Interviewer: What surface does this nanobody cover?

Designer: A mostly helical face of a DUF4375 domain-containing protein, with neighboring loops, mixing aromatic and acidic side chains. All structures and binding effects here come from prediction, not laboratory measurement.

Interviewer: The target sequence is MITINMLTQNQKLSDFEDVIAFFDKIYKCIPCESELSTKLDRNAFYAFVVIHTISHWQSDGWCNLLWNYATAKYVVPAMKAVNLPQIADAFEQVEQTYPFSYSECENEKELCSLGNFIENPRQKRKYISSERLLSMSDEQRQTYSKNFLAKLQILDELVTPLWDYQAPEQEIWQPVIDFINQHIEKQSI

The starting binder is QVQLVESGGGLVQAGGSLRLSCAVSGRAFSLNATGWFRQAPGKEREFVATISGSGSITLYADSVKGRFTISRDTAKNMVFLQMNSLKIEDTALYYCAVFRRFPRDDPGLEAAVRYWGQGTQVTVSS

Folding the sequences together gives this model.
């Protein structure tokens, strides 16, 4: 298993450039995202998920991130681990609007199907491959979508002042820097 | 340190085409929104186009809509600008830019740019 100590060579991170170097080194060691949760130790993986979530939100917003089969189900525990419980709670409120949990998704195709189902209730049903989603009425789908979009707006409003370009860059990344640094093993005296 | 290397600039006749390329070092930055600005002599640098990290969202300046297409190749860590139907007023130094955040509300906001390339010259002759 690849650890924070291996990735950092026992040197503390100071700033965003160090965060990017840490993140980039993970991809060099483990280029396939589906393998990250099993090949990284838990703390390194949670740090990865937090960095990935912030970066992806900054670039693409929520939608691609929410339906990423490798990472989406770990966002809540990862945000809690880095001491961002308000973000974890808001993200969990979004999850609770789904007709089934991330853990109940059998594969990536079903998770993508959930996204197609819930993001836009007028999207054609041919983009939905899950039988349990197809069995729902248009009225049920509209209710799920309305609740989802309402909770997503709350989450987006919460993170925008924290992660947008106007926020000081050091403040954006400091929680994950602190988490990584806390897990660097110190030499015995 | 992240490096942006532009290529593909040159001299072209009006109505012609060019394809600009930007190689971005490091795989972490393949998740970032990337785009193009340009600066004509004696003018302020202006926004041209941007593409999100996933490639699913693009924005264009009004002056280039329908003529320019931005795209990316995530495997090669590259961003491209296909410039068709070039006009004399497209003559400029073209800069690759990596953004802190996709600039949906103010695409010309240079404060949202994290890294700049050195630029590649495009010259359109009549």

With residues numbered sequentially along each chain, rather than by an antibody scheme, how do they meet?

Designer: The binder's CDR1 loop lies against target Ile20, Phe23 and Asp24. CDR2 hydrogen-bonds to target Ser59, Asp60 and Asn64, while CDR3 reaches Gln58, Asp164, Tyr165 and Glu169. Each mutant is compared with the running best, initially this design.

Interviewer: What does Leu31Tyr/Gly53Arg do to the binder?

Designer: It is computed to be strongly unfavorable. Leu31 originally touches target Phe23, and Gly53's backbone bonds to target Ser59 and Asp60. The mutant cannot be placed reliably, so crowding by either larger side chain is only a guess.

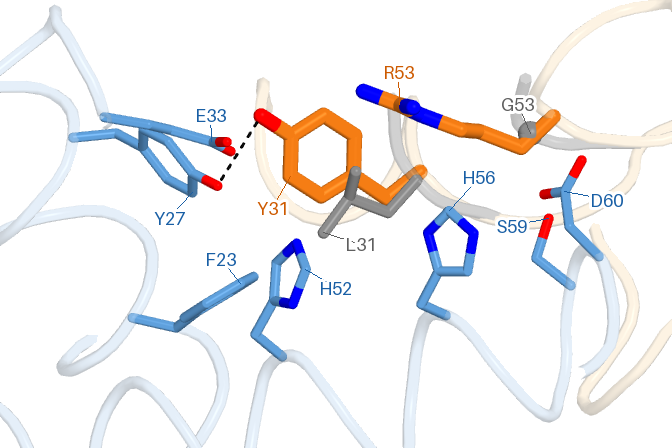
Leu31Tyr/Gly53Arg near target Phe23, Ser59 and Asp60, with old side chains gray, new ones orange and target residues blue. The close-ups each come from a single predicted structure, whose polar contacts are dashed; the text follows the consensus of the predictions, so the two can differ.

Interviewer: And Phe102Thr/Ala112Val, in CDR3?

Designer: The modelled interaction gets much weaker. Thr102 keeps the backbone bond to target Gln58 but trades ring contact with Ser59 for a hydrogen bond. Val112, like alanine, touches target Tyr165. Binder Ala33 and Gly53 each lose a backbone bond, suggesting disturbed seating, though either change could be responsible.

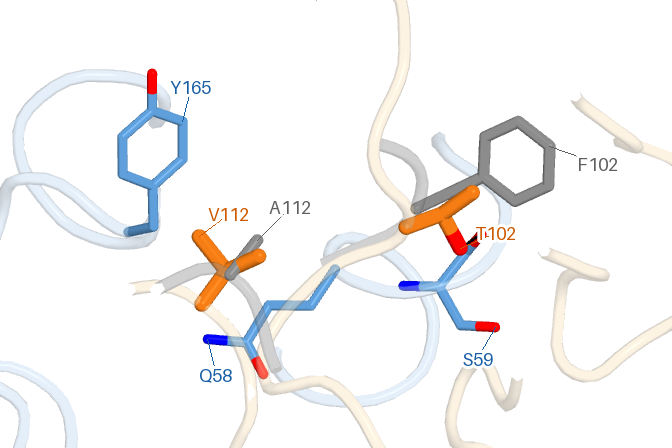
Phe102Thr/Ala112Val with target Gln58, Ser59 and Tyr165.

Interviewer: How about Asn32Phe, in CDR1?

Designer: It is predicted to be highly beneficial and becomes the running best. Asparagine only grazes target Ser59, whereas phenylalanine rests against Phe16 and Ile20. Covering that hydrophobic patch probably outweighs binder Leu31's lost backbone bond to Ser59.

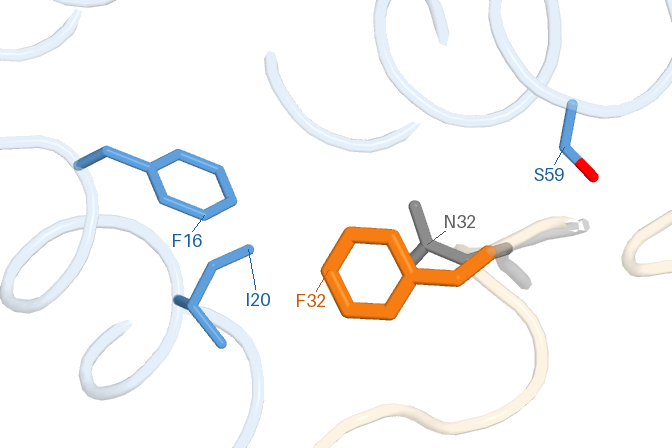
Asn32Phe with target Phe16, Ile20 and Ser59.

Interviewer: What comes of Gly53Ser/Ile57Lys, in CDR2?

Designer: The pair is predicted to be neutral and is not kept. Ser53 adds hydrogen bonds to target Ser59 and Asp60. Lys57 retains isoleucine's contact with Asp60 and bonds to its backbone. These bonds may merely replace bonds to water.

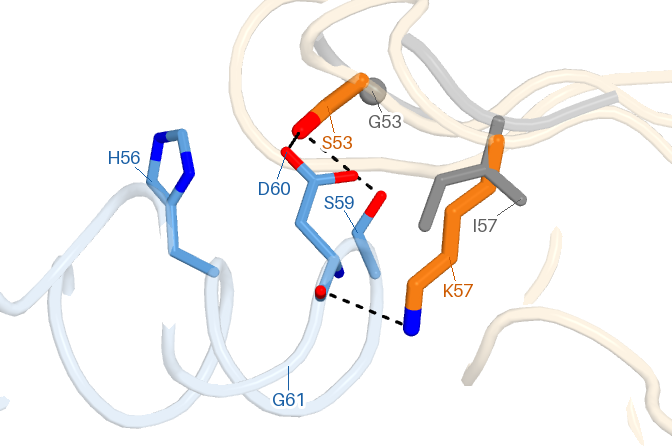
Gly53Ser/Ile57Lys with target Ser59 and Asp60.

Interviewer: And Arg114Lys, in CDR3?

Designer: It is disfavored by the calculation. Both side chains touch target Phe16 and form a salt bridge with Glu169, so the contacts don't explain it. Arginine's broad, flat tip may suit those partners better.

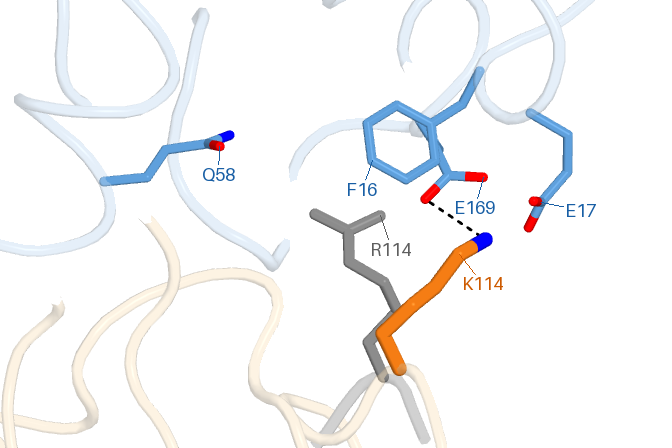
Arg114Lys with target Phe16 and Glu169.

Interviewer: What about Ser56Phe, in CDR2?

Designer: The modelled interaction stays about the same, so serine remains. It only brushes target Asp60 and Asn64, while phenylalanine leans on Asn64. This polar edge probably offers a ring little reward.

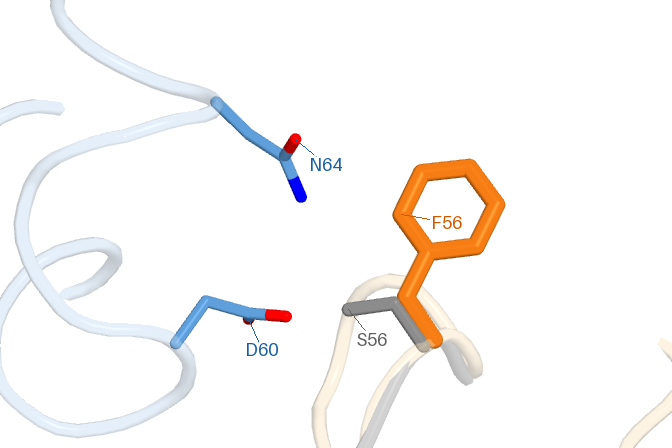
Ser56Phe with target Asp60 and Asn64.

Interviewer: How does Arg101Asn/Arg104Lys fare in CDR3?

Designer: It is computed to be favorable and joins Phe32 in the running best. Asn101 gives up arginine's salt bridge with target Asp164 and contact with Trp57, but hydrogen-bonds to Asp164 and the backbones of Trp163 and Tyr165. Lys104 loses arginine's bond to the target Asp60 backbone and finds no stable partner. A short amide may fit this target loop well, but neither change is tried alone.

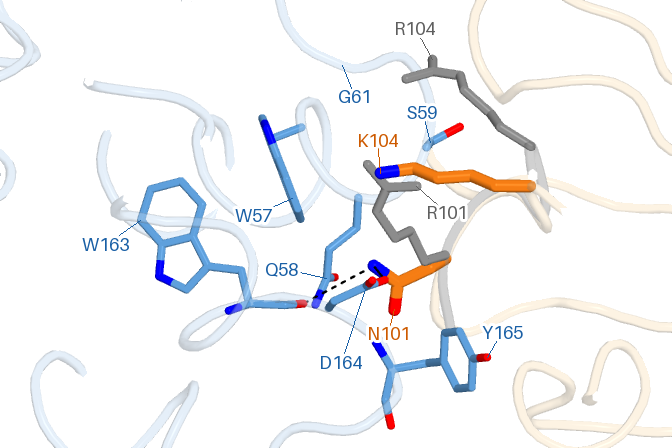
Arg101Asn/Arg104Lys with target Trp57, Trp163, Asp164 and Tyr165.

Interviewer: And Leu31Arg/Phe32Trp?

Designer: The calculation has no clear preference, so the running best stands. Arg31 preserves leucine's contacts with target Phe23 and Tyr27, presumably through its hydrocarbon stem. Trp32 keeps phenylalanine's contacts with target Ile20 and Ser55, reaches Phe16 and Trp173, and bonds to Gln58. Phenylalanine may already cover enough.

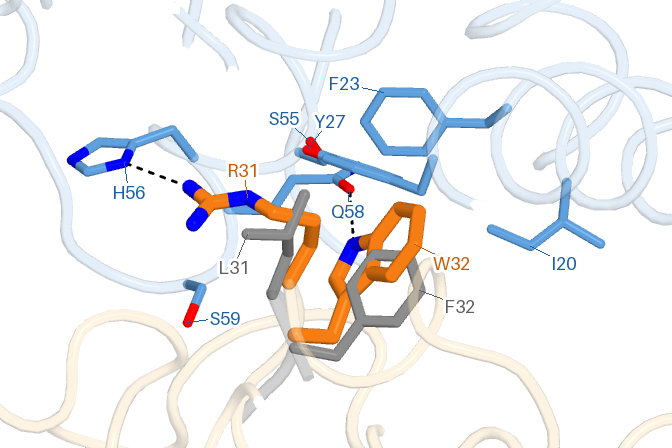
Leu31Arg/Phe32Trp with target Ile20, Phe23, Tyr27 and Gln58.

Interviewer: What if Ser56Phe is paired with Arg100Gln?

Designer: That is predicted to be neutral and is set aside. Phe56, like serine, hardly meets the target. In CDR3, Arg100 forms a salt bridge with target Glu169 and bonds to the backbones of Tyr165 and Ala167. Gln100 instead touches target Phe16 and bonds to Gln58. Neighboring binder residues also gain and lose bonds, perhaps balancing out.

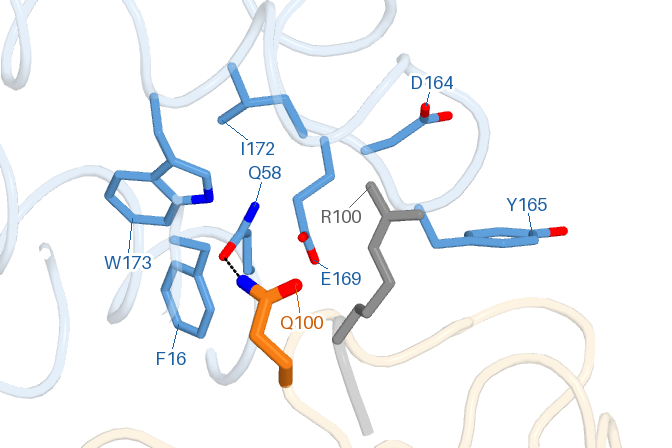
Arg100Gln with target Phe16, Gln58, Tyr165 and Glu169.

Interviewer: And Ala28Tyr/Gly53Ala?

Designer: The modelled interaction gets weaker. In CDR1, Ala28 nestles against target Ile20, Phe23 and Asp24, bonding to Asp24 through its backbone. Tyrosine retains only a touch on Asp24. Ala53 keeps the backbone bond to target Ser59 and adds one to Asp60. Bulk at 28 is the likelier problem, although it is not isolated.

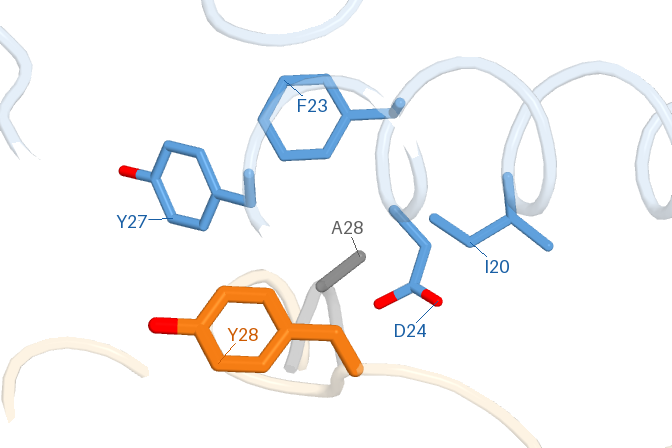
Ala28Tyr with target Ile20, Phe23 and Asp24.

Interviewer: What happens with Phe32Leu/Gly53Leu?

Designer: It is strongly disfavored by the calculation. Leu32 touches target Phe16 instead of Ile20 and Ser55, and Leu53 presses against target His56. The binder shifts, taking its Ala28 away from Ile20 and Phe23. Binder Arg27 gains a salt bridge with target Asp24 but loses its backbone bond there and approaches the like-charged Lys28. The lost ring, the bulk at 53, or both could be responsible.

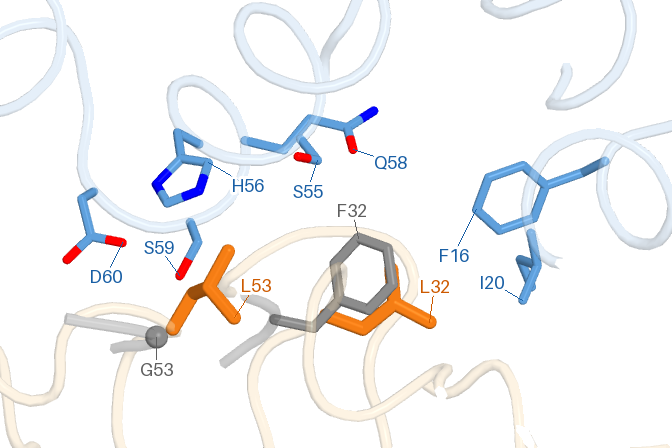
Phe32Leu/Gly53Leu with target Phe16, Ile20, Ser55 and His56.

Interviewer: And Leu31Met?

Designer: The modelled interaction is essentially unchanged, so leucine stays. Methionine keeps target Phe23, exchanges Tyr27 for Ile20 and Ser55, and loses the backbone bond to Ser59. It looks like an even trade between hydrophobic side chains.

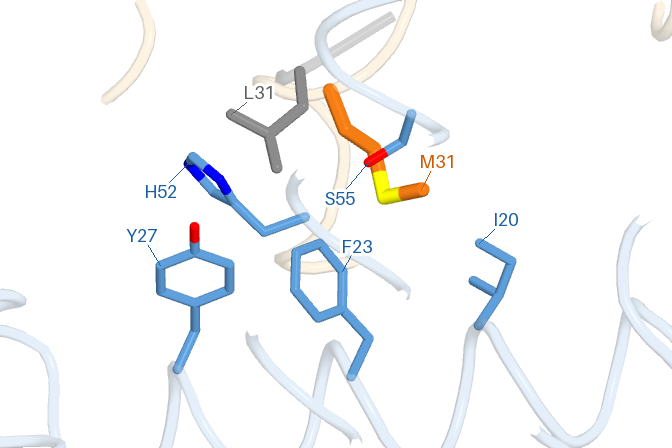
Leu31Met with target Ile20, Phe23, Tyr27 and Ser55.

Interviewer: How about Arg100Val/Phe102Arg?

Designer: It is computed to make little difference and is not carried forward. Val100 still touches target Tyr165 but loses arginine's salt bridge and hydrogen bonds. Arg102 keeps the backbone bond to target Gln58 and swaps ring contact for a bond to Ser59's backbone. A new salt bridge from binder Lys104 to target Asp156 may compensate.

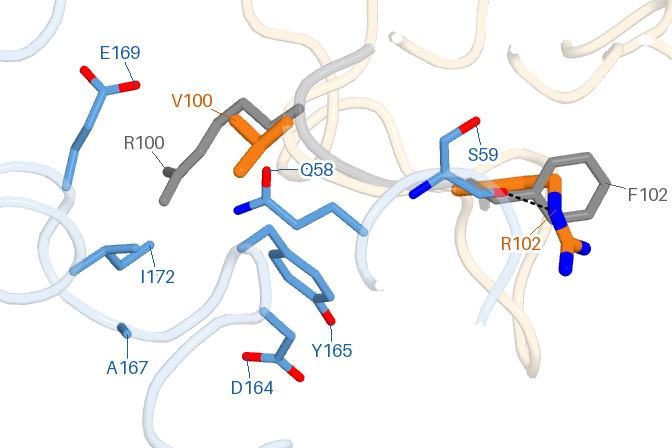
Arg100Val/Phe102Arg with target Gln58, Ser59, Tyr165 and Glu169.

Interviewer: And Ala28Arg/Phe102His?

Designer: This mutant is predicted to be deleterious. Arg28 leaves alanine's place against target Ile20 and Phe23 for Tyr27, and binder Arg27 loses its backbone bond to Asp24. His102 retains phenylalanine's contacts and adds a bond to target Ser59's backbone. As with tyrosine, I suspect size at 28, but again two changes arrive together.

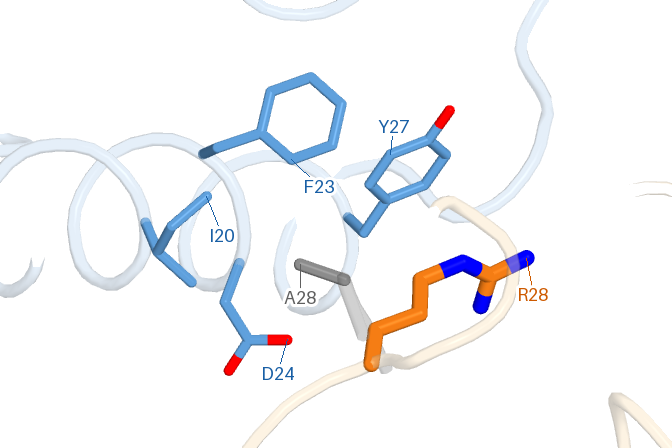
Ala28Arg with target Ile20, Phe23, Asp24 and Tyr27.

Interviewer: What does Phe99Leu do in CDR3?

Designer: It is predicted to be neutral, and phenylalanine stays. Neither side chain makes lasting contact with the target, which probably explains the indifference.

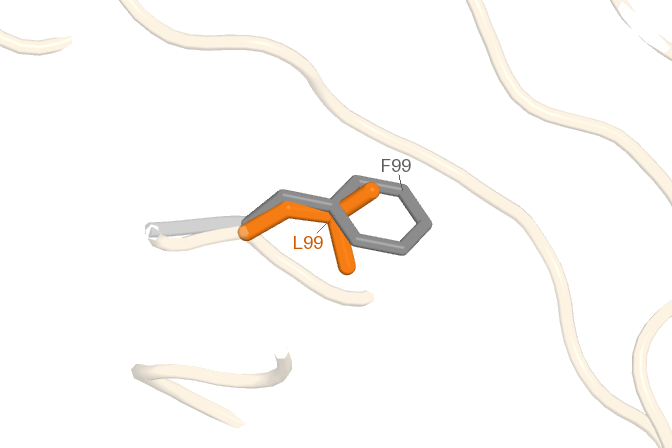
Phe99Leu, with no target residue near enough to be drawn.

Interviewer: And Ser56His/Arg100Lys?

Designer: The modelled interaction holds level, leaving the running best in place. His56 only skims target Asn64. Lys100 touches target Tyr165 but lacks arginine's backbone partners and Glu169 salt bridge. Together with glutamine and valine, this suggests those bonds are dispensable.

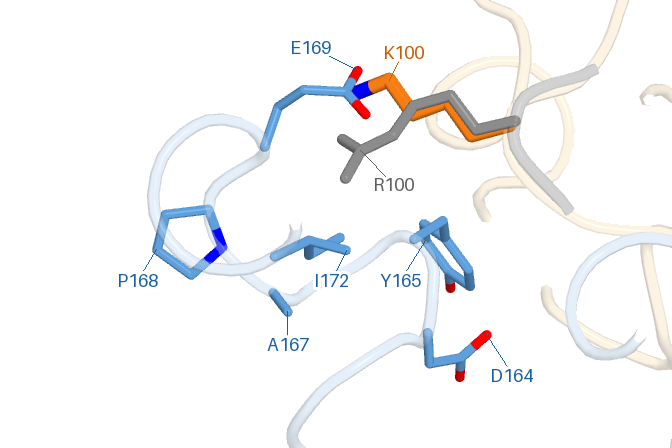
Arg100Lys with target Tyr165, Ala167 and Glu169.

Interviewer: What about Leu31Ile/Ile57Arg?

Designer: It is favored by the calculation and becomes the running best. Ile31 keeps target Phe23 and the backbone bond to Ser59, exchanging Tyr27 for His52, Ser55 and His56. Arg57 still lies against target Asp60 and adds a bond to Ser59's backbone. Binder Ser56 also gains a bond to Asp60. Isoleucine's branched shape may fit better and arginine may suit the acidic surroundings, but their contributions cannot be separated.

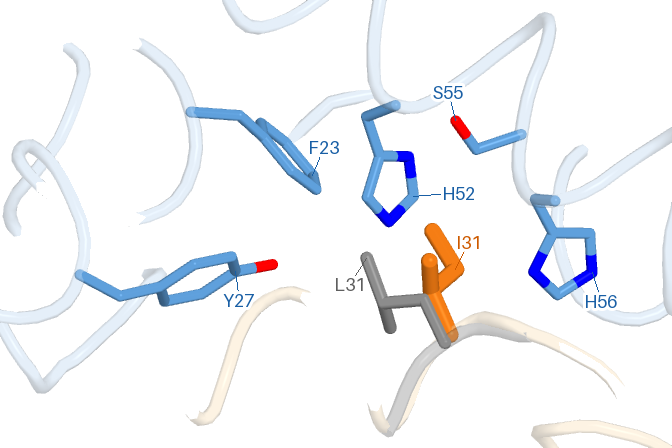
Leu31Ile with target Phe23, Tyr27, His52, Ser55 and His56.

Interviewer: Which design is best overall?

Designer: The one carrying Leu31Ile/Asn32Phe/Ile57Arg/Arg101Asn/Arg104Lys. Its predicted interaction is much stronger than the start's, with a confidently modelled interface.

Its sequence is QVQLVESGGGLVQAGGSLRLSCAVSGRAFSIFATGWFRQAPGKEREFVATISGSGSRTLYADSVKGRFTISRDTAKNMVFLQMNSLKIEDTALYYCAVFRNFPKDDPGLEAAVRYWGQGTQVTVSS

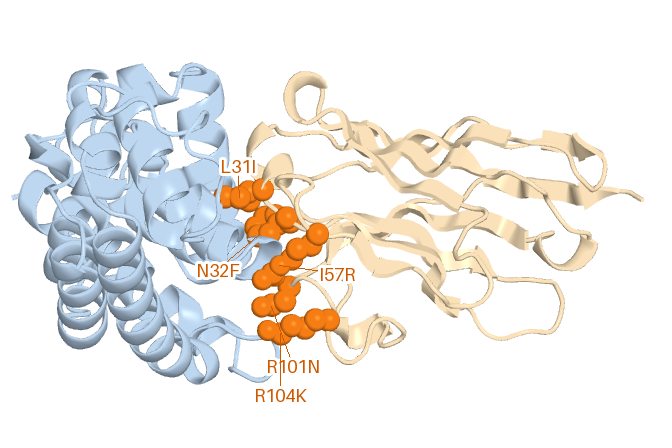
The final complex, with the target pale blue, the binder pale orange and changed side chains as orange spheres.

Interviewer: So what does this target want from a binder?

Designer: Most clearly, the predictions favor an aromatic ring at binder position 32, against target Phe16 and Ile20. Beside it, they favor a hydrophobic side chain at 31, with isoleucine in the best design, and a small residue at 28, against target Phe23 and Asp24.

Around target Ser59 and Asp60, the favored design has glycine at binder 53, hydrogen-bonding serines at 52 and 54, and arginine at 57. In CDR3 it has asparagine at 101 facing target Asp164, a backbone bond from 102 to target Gln58, and arginine at 114 between target Phe16 and Glu169. Binder positions 56, 99 and 100 appear tolerant.

The predictions argue against lysine at 114 and the Phe102Thr/Ala112Val pair. They also discourage bulk at 28 or 53, although that evidence comes only from paired changes. Extra hydrogen bonds or salt bridges do not by themselves ensure stronger predicted binding.